# Fitting a nanobody to a SEL1-like repeat protein

How do you cover a greasy patch of protein when there are charges all around it? Burying hydrocarbon is usually rewarding, but a polar group that loses its water needs a new partner. That is the problem posed by our site, a stretch of helices and loops on a SEL1-like repeat protein from Nitrospira sp.

Here is the target: MRPHRLLLILLSSLLWTAHAEAQTIDLPAMIRCKAEGERAPSRSQLIETWLSRAEKRDAIAAFCLAYVQSDKVHVPLGWLEQSARLNLPDAQLLMGTNYEVGFLFKQDFVEALSWYRKAADQDFPYAQYELASIYYEGRAGQQKNIQEAYFWALLAHRHQFLDANTLIRTMDPQIQEPDKRLVQTKVDRWVHQLKPGRLG

And here is our starting binder, a nanobody: QVQLQESGGGLVQPGGSLRLSCAASGDISSIFGVGWYRQSPGKQRELVATIISSGSTDHVYSVKGRFTISRENAKNAWYLQMNSLKPEDTGVYYCHAVRFGFPGSWGQGTQVTVSS

Folding the sequences together gives this model.
Amino acid sequence: MRPHRLLLILLSSLLWTAHAEAQTIDLPAMIRCKAEGERAPSRSQLIETWLSRAEKRDAIAAFCLAYVQSDKVHVPLGWLEQSARLNLPDAQLLMGTNYEVGFLFKQDFVEALSWYRKAADQDFPYAQYELASIYYEGRAGQQKNIQEAYFWALLAHRHQFLDANTLIRTMDPQIQEPDKRLVQTKVDRWVHQLKPGRLG
Amino acid sequence: QVQLQESGGGLVQPGGSLRLSCAASGDISSIFGVGWYRQSPGKQRELVATIISSGSTDHVYSVKGRFTISRENAKNAWYLQMNSLKPEDTGVYYCHAVRFGFPGSWGQGTQVTVSS
């Protein structure tokens, strides 16, 4: 019984670790908040600097206020929402997560998908991967759609996003080669439309 | 950096009870709160109950008075005590930690089956 339970915990941890590799990532904006924090003379001066920048519509400063001021009792969702409305994809991804999970907001899959899509359409691989996962699993009010999942996973993979590679490998045996080529063509067209000066 | 593992599911008769456990490992100091979710056959994964680090709890109407979420700080564990179980409570139950709304993955969960 005891050795069996230890084996189950170890196996579950291994499986959980494989599924949770995406969960250990710091978003690019979080990395920037940490770097700015390391250079600041004090926390109070850092916060004052971010408050001044956020009042001037700096999306990253608003995000950093939400990030650094979160604690066990309070999450400053107002700053997060401001950052997302200022079009920071990191914040938009987290807005989508909050609406999907329904912990801090009332669960709303329409809002969740809308925010995820805004981030993914900015070629943000973390959100593209999240959309891929949604369509692969049938989450956030979506039916399973492996071709749509493959599409978003290929977009995320362009950025060397390791979790997308794992998902693609999982999907590959489930998709016929003509369908893979069709999706790749859609990916190529989507990427072509991102070129500067041509998206008008 | 935070791993949660669900356990305690099983087959139970209507009116019975189960206690689900959610054990945490990794950097638990960043956890704002924990939610229990369930996914019934053919339905979306839905929130059932929450507890935040202050100890405040909330439960959806359909389980209020029957389910109780709790936390045991000394063991880094959260529990969902489920009493007066009904067939419509059947589903896969997941726990999920919230860290500033940070995206996470869903584990395999623990199956609860309420059947005669």

Everything I say about binding comes from evaluating predicted structures, so structures and outcomes alike are computed rather than measured. Numbering runs sequentially along each chain, without an antibody numbering scheme.

At the outset, the binder's three variable loops, CDR1, CDR2 and CDR3, all reach the target, as does part of its framework. In each round, a script makes one or more substitutions in the best design so far, and we compare the two.

## 1. Ile52→Leu and Val98→Ala

We begin with Ile52→Leu in CDR2 and Val98→Ala in CDR3. Both original side chains rest against the target's Phe103.

It seems from the prediction that this variant binds more strongly than the starting design, so we keep both substitutions.

Leu52 and Ala98 still meet that ring, while the binder's Phe32 loses contact with the target's Val73. Perhaps the reshaped hydrophobic surface seats Phe103 better, but we cannot credit either substitution alone.

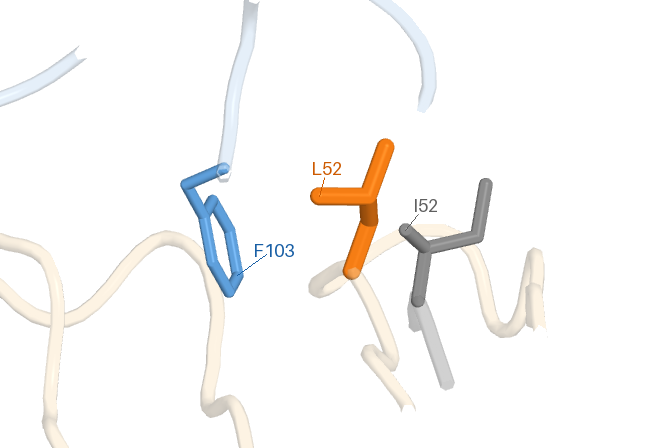
Ile52→Leu beside the target's Phe103, with the old side chain in gray, the new one in orange and the target in blue. Throughout, dashed lines are the polar contacts of just the one model drawn; the text counts only contacts that most of the models share.

## 2. Phe102→Tyr

Phe102→Tyr adds a hydroxyl to a CDR3 ring that only grazes the target's Ile25, Leu27 and Leu94.

With tyrosine in place, predicted binding rises, and this becomes the best design so far.

Tyr102 lies against the target's Asp26 and hydrogen-bonds to it. Elsewhere, the binder's Gln39 gains a hydrogen bond to the target backbone at Gly138. The likely advantage is that tyrosine offers the aspartate a donor, which phenylalanine's side chain lacks.

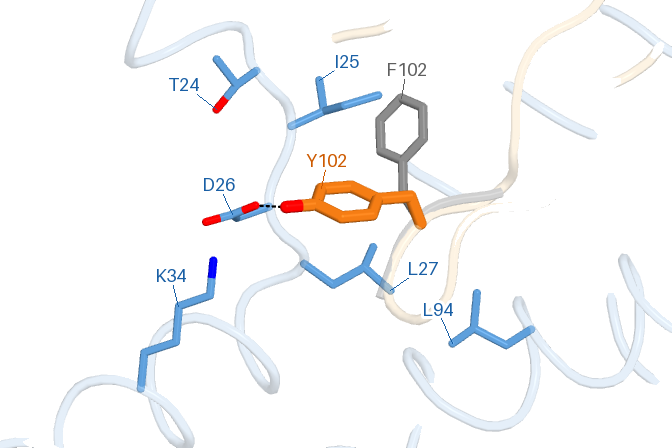
Phe102→Tyr with the target's Ile25, Asp26, Leu27 and Leu94.

## 3. Gly35→Arg

Now take Gly35→Arg in CDR1, where the glycine makes only glancing contact with the target's Phe103.

Carrying arginine, the binder is expected to attach far less firmly than the best design so far. Glycine stays.

The modelling finds no reliable placement for this variant, so we have no contacts to inspect. I suspect a long, charged side chain is hard to accommodate beside that ring.

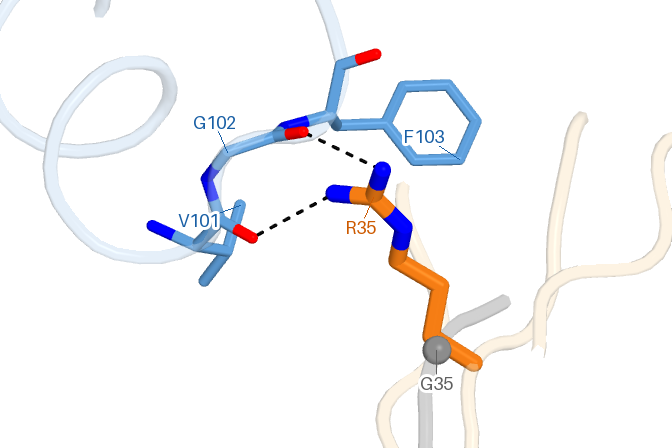
Gly35→Arg with the target's Val101, Gly102 and Phe103.

## 4. Gly101→Lys

In CDR3, Gly101→Lys replaces a residue that brushes the target's Leu27, Met30 and Leu94.

The way I read the prediction, this is a large loss for binding, and we leave it behind.

Lysine does reach the target's Met30 and Tyr67, although the binder's Phe100 loses the target's Ala66. Placing a charge in these hydrophobic surroundings may cost more than the contacts repay, or the loop may need glycine's flexibility.

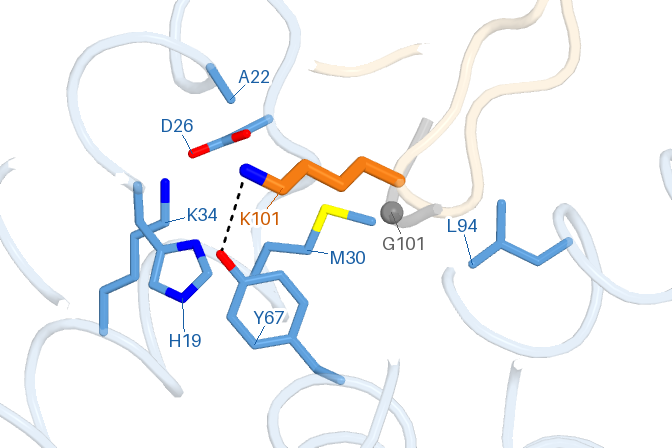
Gly101→Lys with the target's Met30, Lys34, Tyr67 and Leu94.

## 5. Phe32→Leu

Phe32→Leu exchanges an aromatic ring in CDR1 for a branched hydrocarbon. The ring sits against the target's Phe103 and Leu104.

It seems that the leucine variant, as modelled, binds less strongly than the best design so far. We keep phenylalanine.

Leu32 merely skims the target's Asp71, Lys72, Val75 and Phe103. The binder's Phe100 picks up the target's Leu80, but that apparently fails to compensate for the close packing the ring provides.

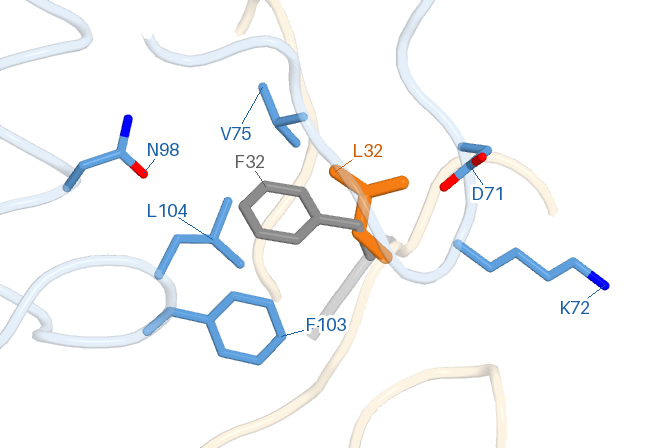
Phe32→Leu with the target's Asp71, Lys72, Val75, Phe103 and Leu104.

## 6. Gly35→Val

Gly35→Val puts a compact, hydrophobic side chain where glycine lightly touches the target's Phe103.

With valine in place, computed binding falls sharply, and the substitution is dropped.

Valine presses against Phe103, and the binder's Phe100 gains the target's Phe63, Leu80 and Leu94. But the binder's Phe32, Gln39 and His96 lose their respective contacts with the target's Leu104, Gly138 and Val101. My inference is that added bulk here disturbs the wider fit, even when its chemistry matches its neighbor.

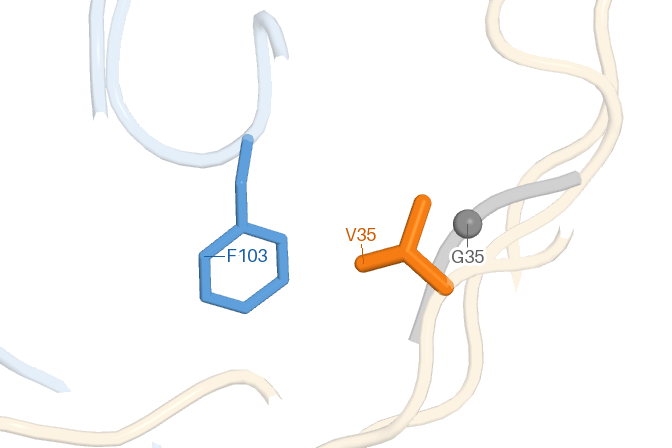
Gly35→Val beside the target's Phe103.

## 7. Gly35→Tyr

Gly35→Tyr offers an aromatic ring at the same position, where glycine just reaches the target's Phe103.

Carrying tyrosine, the binder is predicted to attach much less firmly, so the best design so far stands.

No trustworthy arrangement of the complex emerges. Aromatic rings can stack favorably, but they need room, and there is probably too little here.

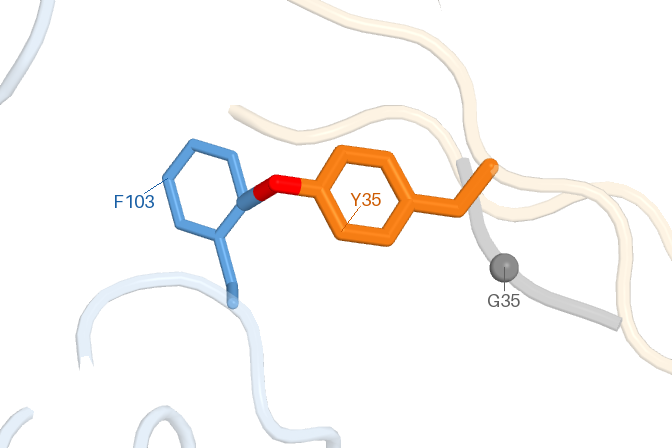
Gly35→Tyr beside the target's Phe103.

## 8. Gly33→Pro

Gly33→Pro changes another CDR1 glycine in faint contact with the target's Phe103.

As I see it, the prediction marks a large loss for binding, and we retain glycine.

The binder's placement is too uncertain for contacts to explain this. Proline restricts the backbone and removes its amide hydrogen, so it may deny CDR1 the shape it needs.

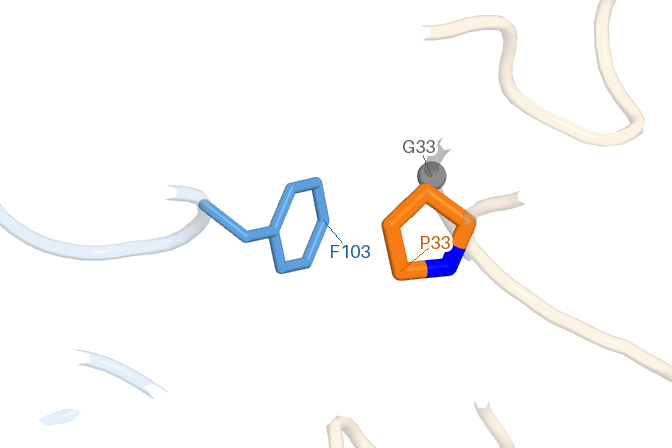
Gly33→Pro beside the target's Phe103.

## 9. Tyr102→Gln

Back in CDR3, Tyr102→Gln replaces the tyrosine that leans on the target's Asp26 and hydrogen-bonds to it.

It seems from the computation that the glutamine variant binds more strongly than the best design so far. We carry it forward.

Gln102 preserves those interactions, adds contact with the target's Met30, and hydrogen-bonds to the target backbone at Leu27. Meanwhile, the binder's Phe100 trades the target's Ala66 for Lys72. A flexible, neutral amide, able to both donate and accept hydrogen bonds, plausibly suits this spot better than either ring.

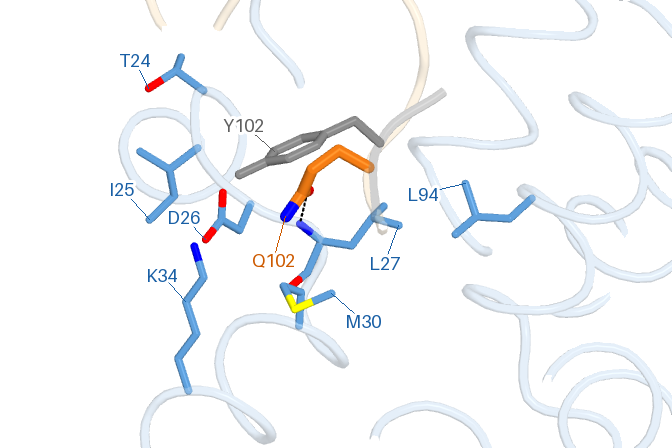
Tyr102→Gln with the target's Asp26, Leu27 and Met30.

## 10. Gln102→Arg

Gln102→Arg introduces a positive charge where glutamine engages the target's Asp26, Leu27 and Met30.

With arginine in place, predicted binding falls steeply. Glutamine stays.

Arg102 forms a salt bridge with Asp26, but it also approaches the target's positive Lys34 and gives up Leu27 and Met30. The binder's Gln39 and Gln44 lose their hydrogen bonds to the target backbone at Gly138 and Gln142. Repulsion and lost contacts probably outweigh the salt bridge, a reminder to check a charge's neighbors before pairing it.

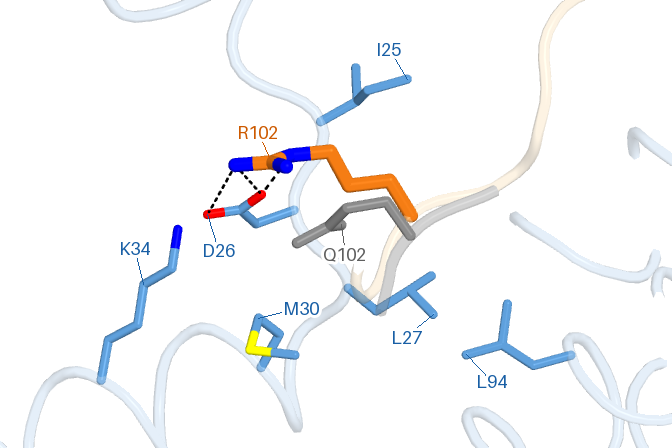
Gln102→Arg with the target's Asp26, Leu27, Met30 and Lys34.

## 11. Phe32→Ile and Val34→Met

This round combines Phe32→Ile and Val34→Met in CDR1. The phenylalanine nestles against the target's Phe103 and Leu104, while the valine scarcely reaches Phe103.

Carrying both, the binder is expected to attach less firmly, and we keep neither.

Ile32 contacts the target's Lys72 and Phe103 but loses Leu104, and Met34 remains at the fringe of Phe103. Together with round 5, this suggests a preference for the ring at position 32, although methionine may share the responsibility.

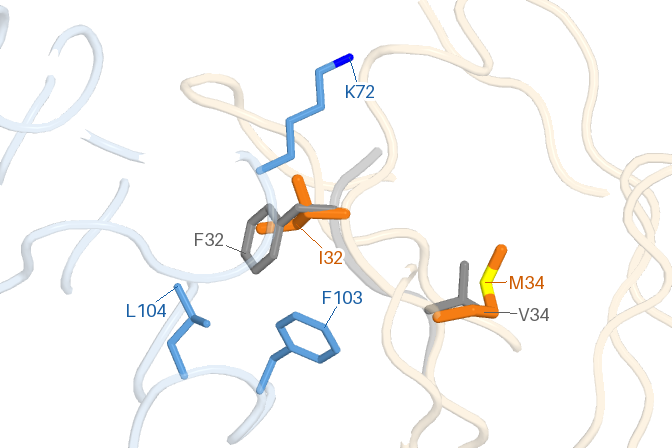
Phe32→Ile and Val34→Met with the target's Lys72, Phe103 and Leu104.

## 12. Thr50→Ser and Phe100→Arg

Here we have Thr50→Ser in CDR2 and Phe100→Arg in CDR3. The threonine rests on the target's Phe103, and the phenylalanine on the target's Tyr67, Lys72 and Val75.

The way I see it, this pair is a large predicted loss for binding. Both are discarded.

The binder shifts position. Ser50 has no consistent partner, and Arg100 lies against the target's Arg139. The binder's Phe32 leaves Phe103, and the hydrogen bonds to the target's Gly138 and Gln142 disappear. Losing a hydrophobic anchor could explain the shift, but we cannot separate the two substitutions.

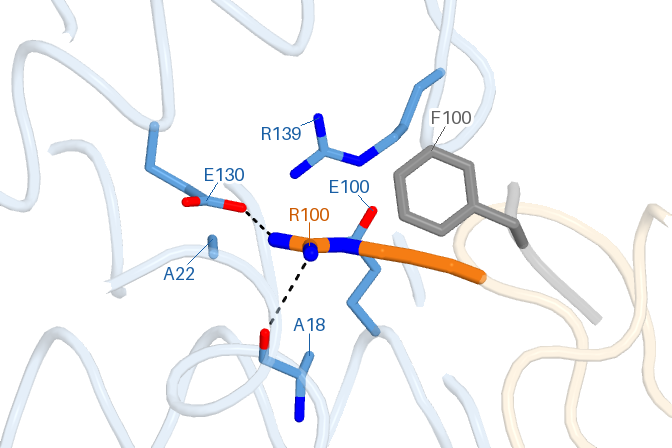
Phe100→Arg with the target's Glu100, Glu130 and Arg139, the old binder being superimposed on the new pose.

## 13. Ser53→Asn

Ser53→Asn enlarges a polar CDR2 residue that grazes the target's Lys72 and Val73.

It seems that the asparagine variant, as modelled, binds about as strongly as the best design so far, so serine remains.

Asn53 only brushes Lys72, and the binder's Gln44 loses its hydrogen bond to the target's Gln142. Position 53 is probably peripheral enough to accept either side chain.

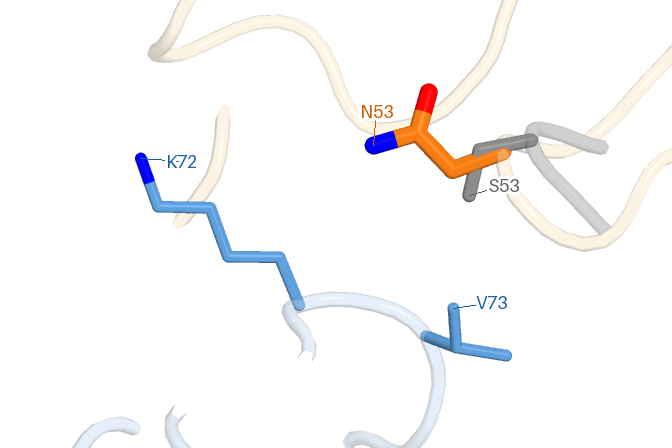
Ser53→Asn with the target's Lys72 and Val73.

## 14. Gly35→Arg

Gly35→Arg comes up again, now in a binder containing Gln102. The glycine still sits at the edge of the target's Phe103.

With arginine in place, computed binding falls far below that of the best design so far, and we keep glycine.

Again there is no dependable placement to examine. Since charged, branched and aromatic replacements all fare badly, lack of space is the simplest shared explanation.

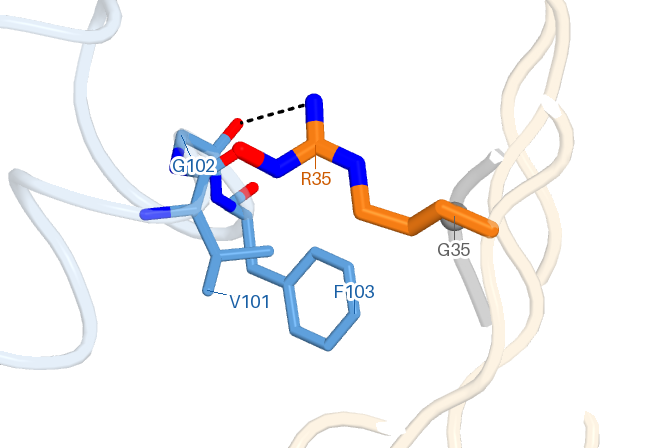
Gly35→Arg with the target's Val101, Gly102 and Phe103.

## 15. Ala98→Arg

Ala98→Arg replaces the CDR3 methyl group that sits against the target's Phe103.

Carrying this arginine, the binder is predicted to attach far less firmly, so alanine stays.

The modelling settles on no convincing complex, which leaves us without contacts to interpret. Valine and alanine both fit against the ring, and arginine probably brings too much bulk, an unwelcome charge, or both.

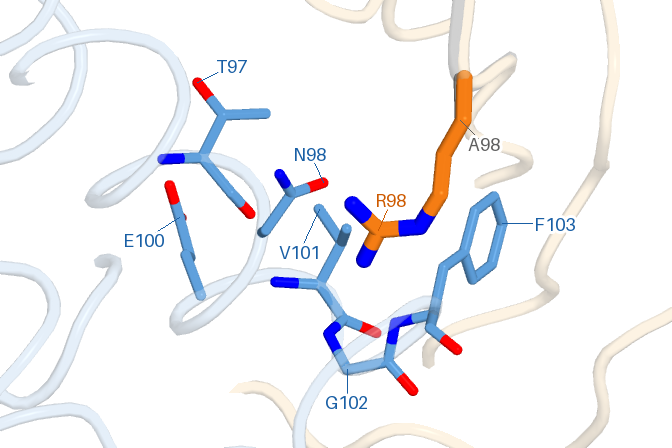
Ala98→Arg with the target's Glu100, Val101, Gly102 and Phe103, the variant being superimposed on the earlier design's pose.

## What this target wants

The overall best is the design from round 9, which differs from the start by Ile52→Leu, Val98→Ala and Phe102→Gln. It is predicted to bind far more strongly than the starting nanobody, and its interface is modelled with confidence.

Here is its sequence: QVQLQESGGGLVQPGGSLRLSCAASGDISSIFGVGWYRQSPGKQRELVATILSSGSTDHVYSVKGRFTISRENAKNAWYLQMNSLKPEDTGVYYCHAARFGQPGSWGQGTQVTVSS

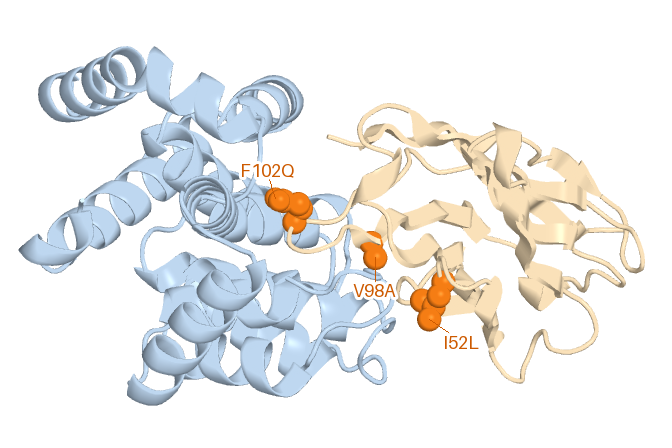
The whole final complex, with the target in pale blue, the binder in pale orange and the side chains that differ from the start as orange spheres.

The predictions favor a snug, uncharged surface around the target's Phe103, supplied by the binder's aromatic Phe32, its Thr50 and its small Ala98. Leu52 and Ala98 are supported as an improvement only as a pair. Nearby, the binder's Phe100 provides a hydrophobic face for the target's Tyr67, Lys72 and Val75.

At binder position 102, they favor a neutral hydrogen-bonding side chain. Glutamine does best among those tried, engaging the target's Asp26 and the backbone of Leu27 without bringing a positive charge toward Lys34.

The framework also carries part of the modelled interface, though no round tests it. The binder's Tyr37, Gln39 and Gln44 hydrogen-bond to the target backbone, and its Arg45 pairs with the target's Glu137. Its Trp106, along with His96 of CDR3, rests on the target's Val101.

Finally, the predictions favor leaving the binder's glycines at 33, 35 and 101 alone, keeping the ring at 32, and avoiding arginine at 98, at 102 and probably at 100.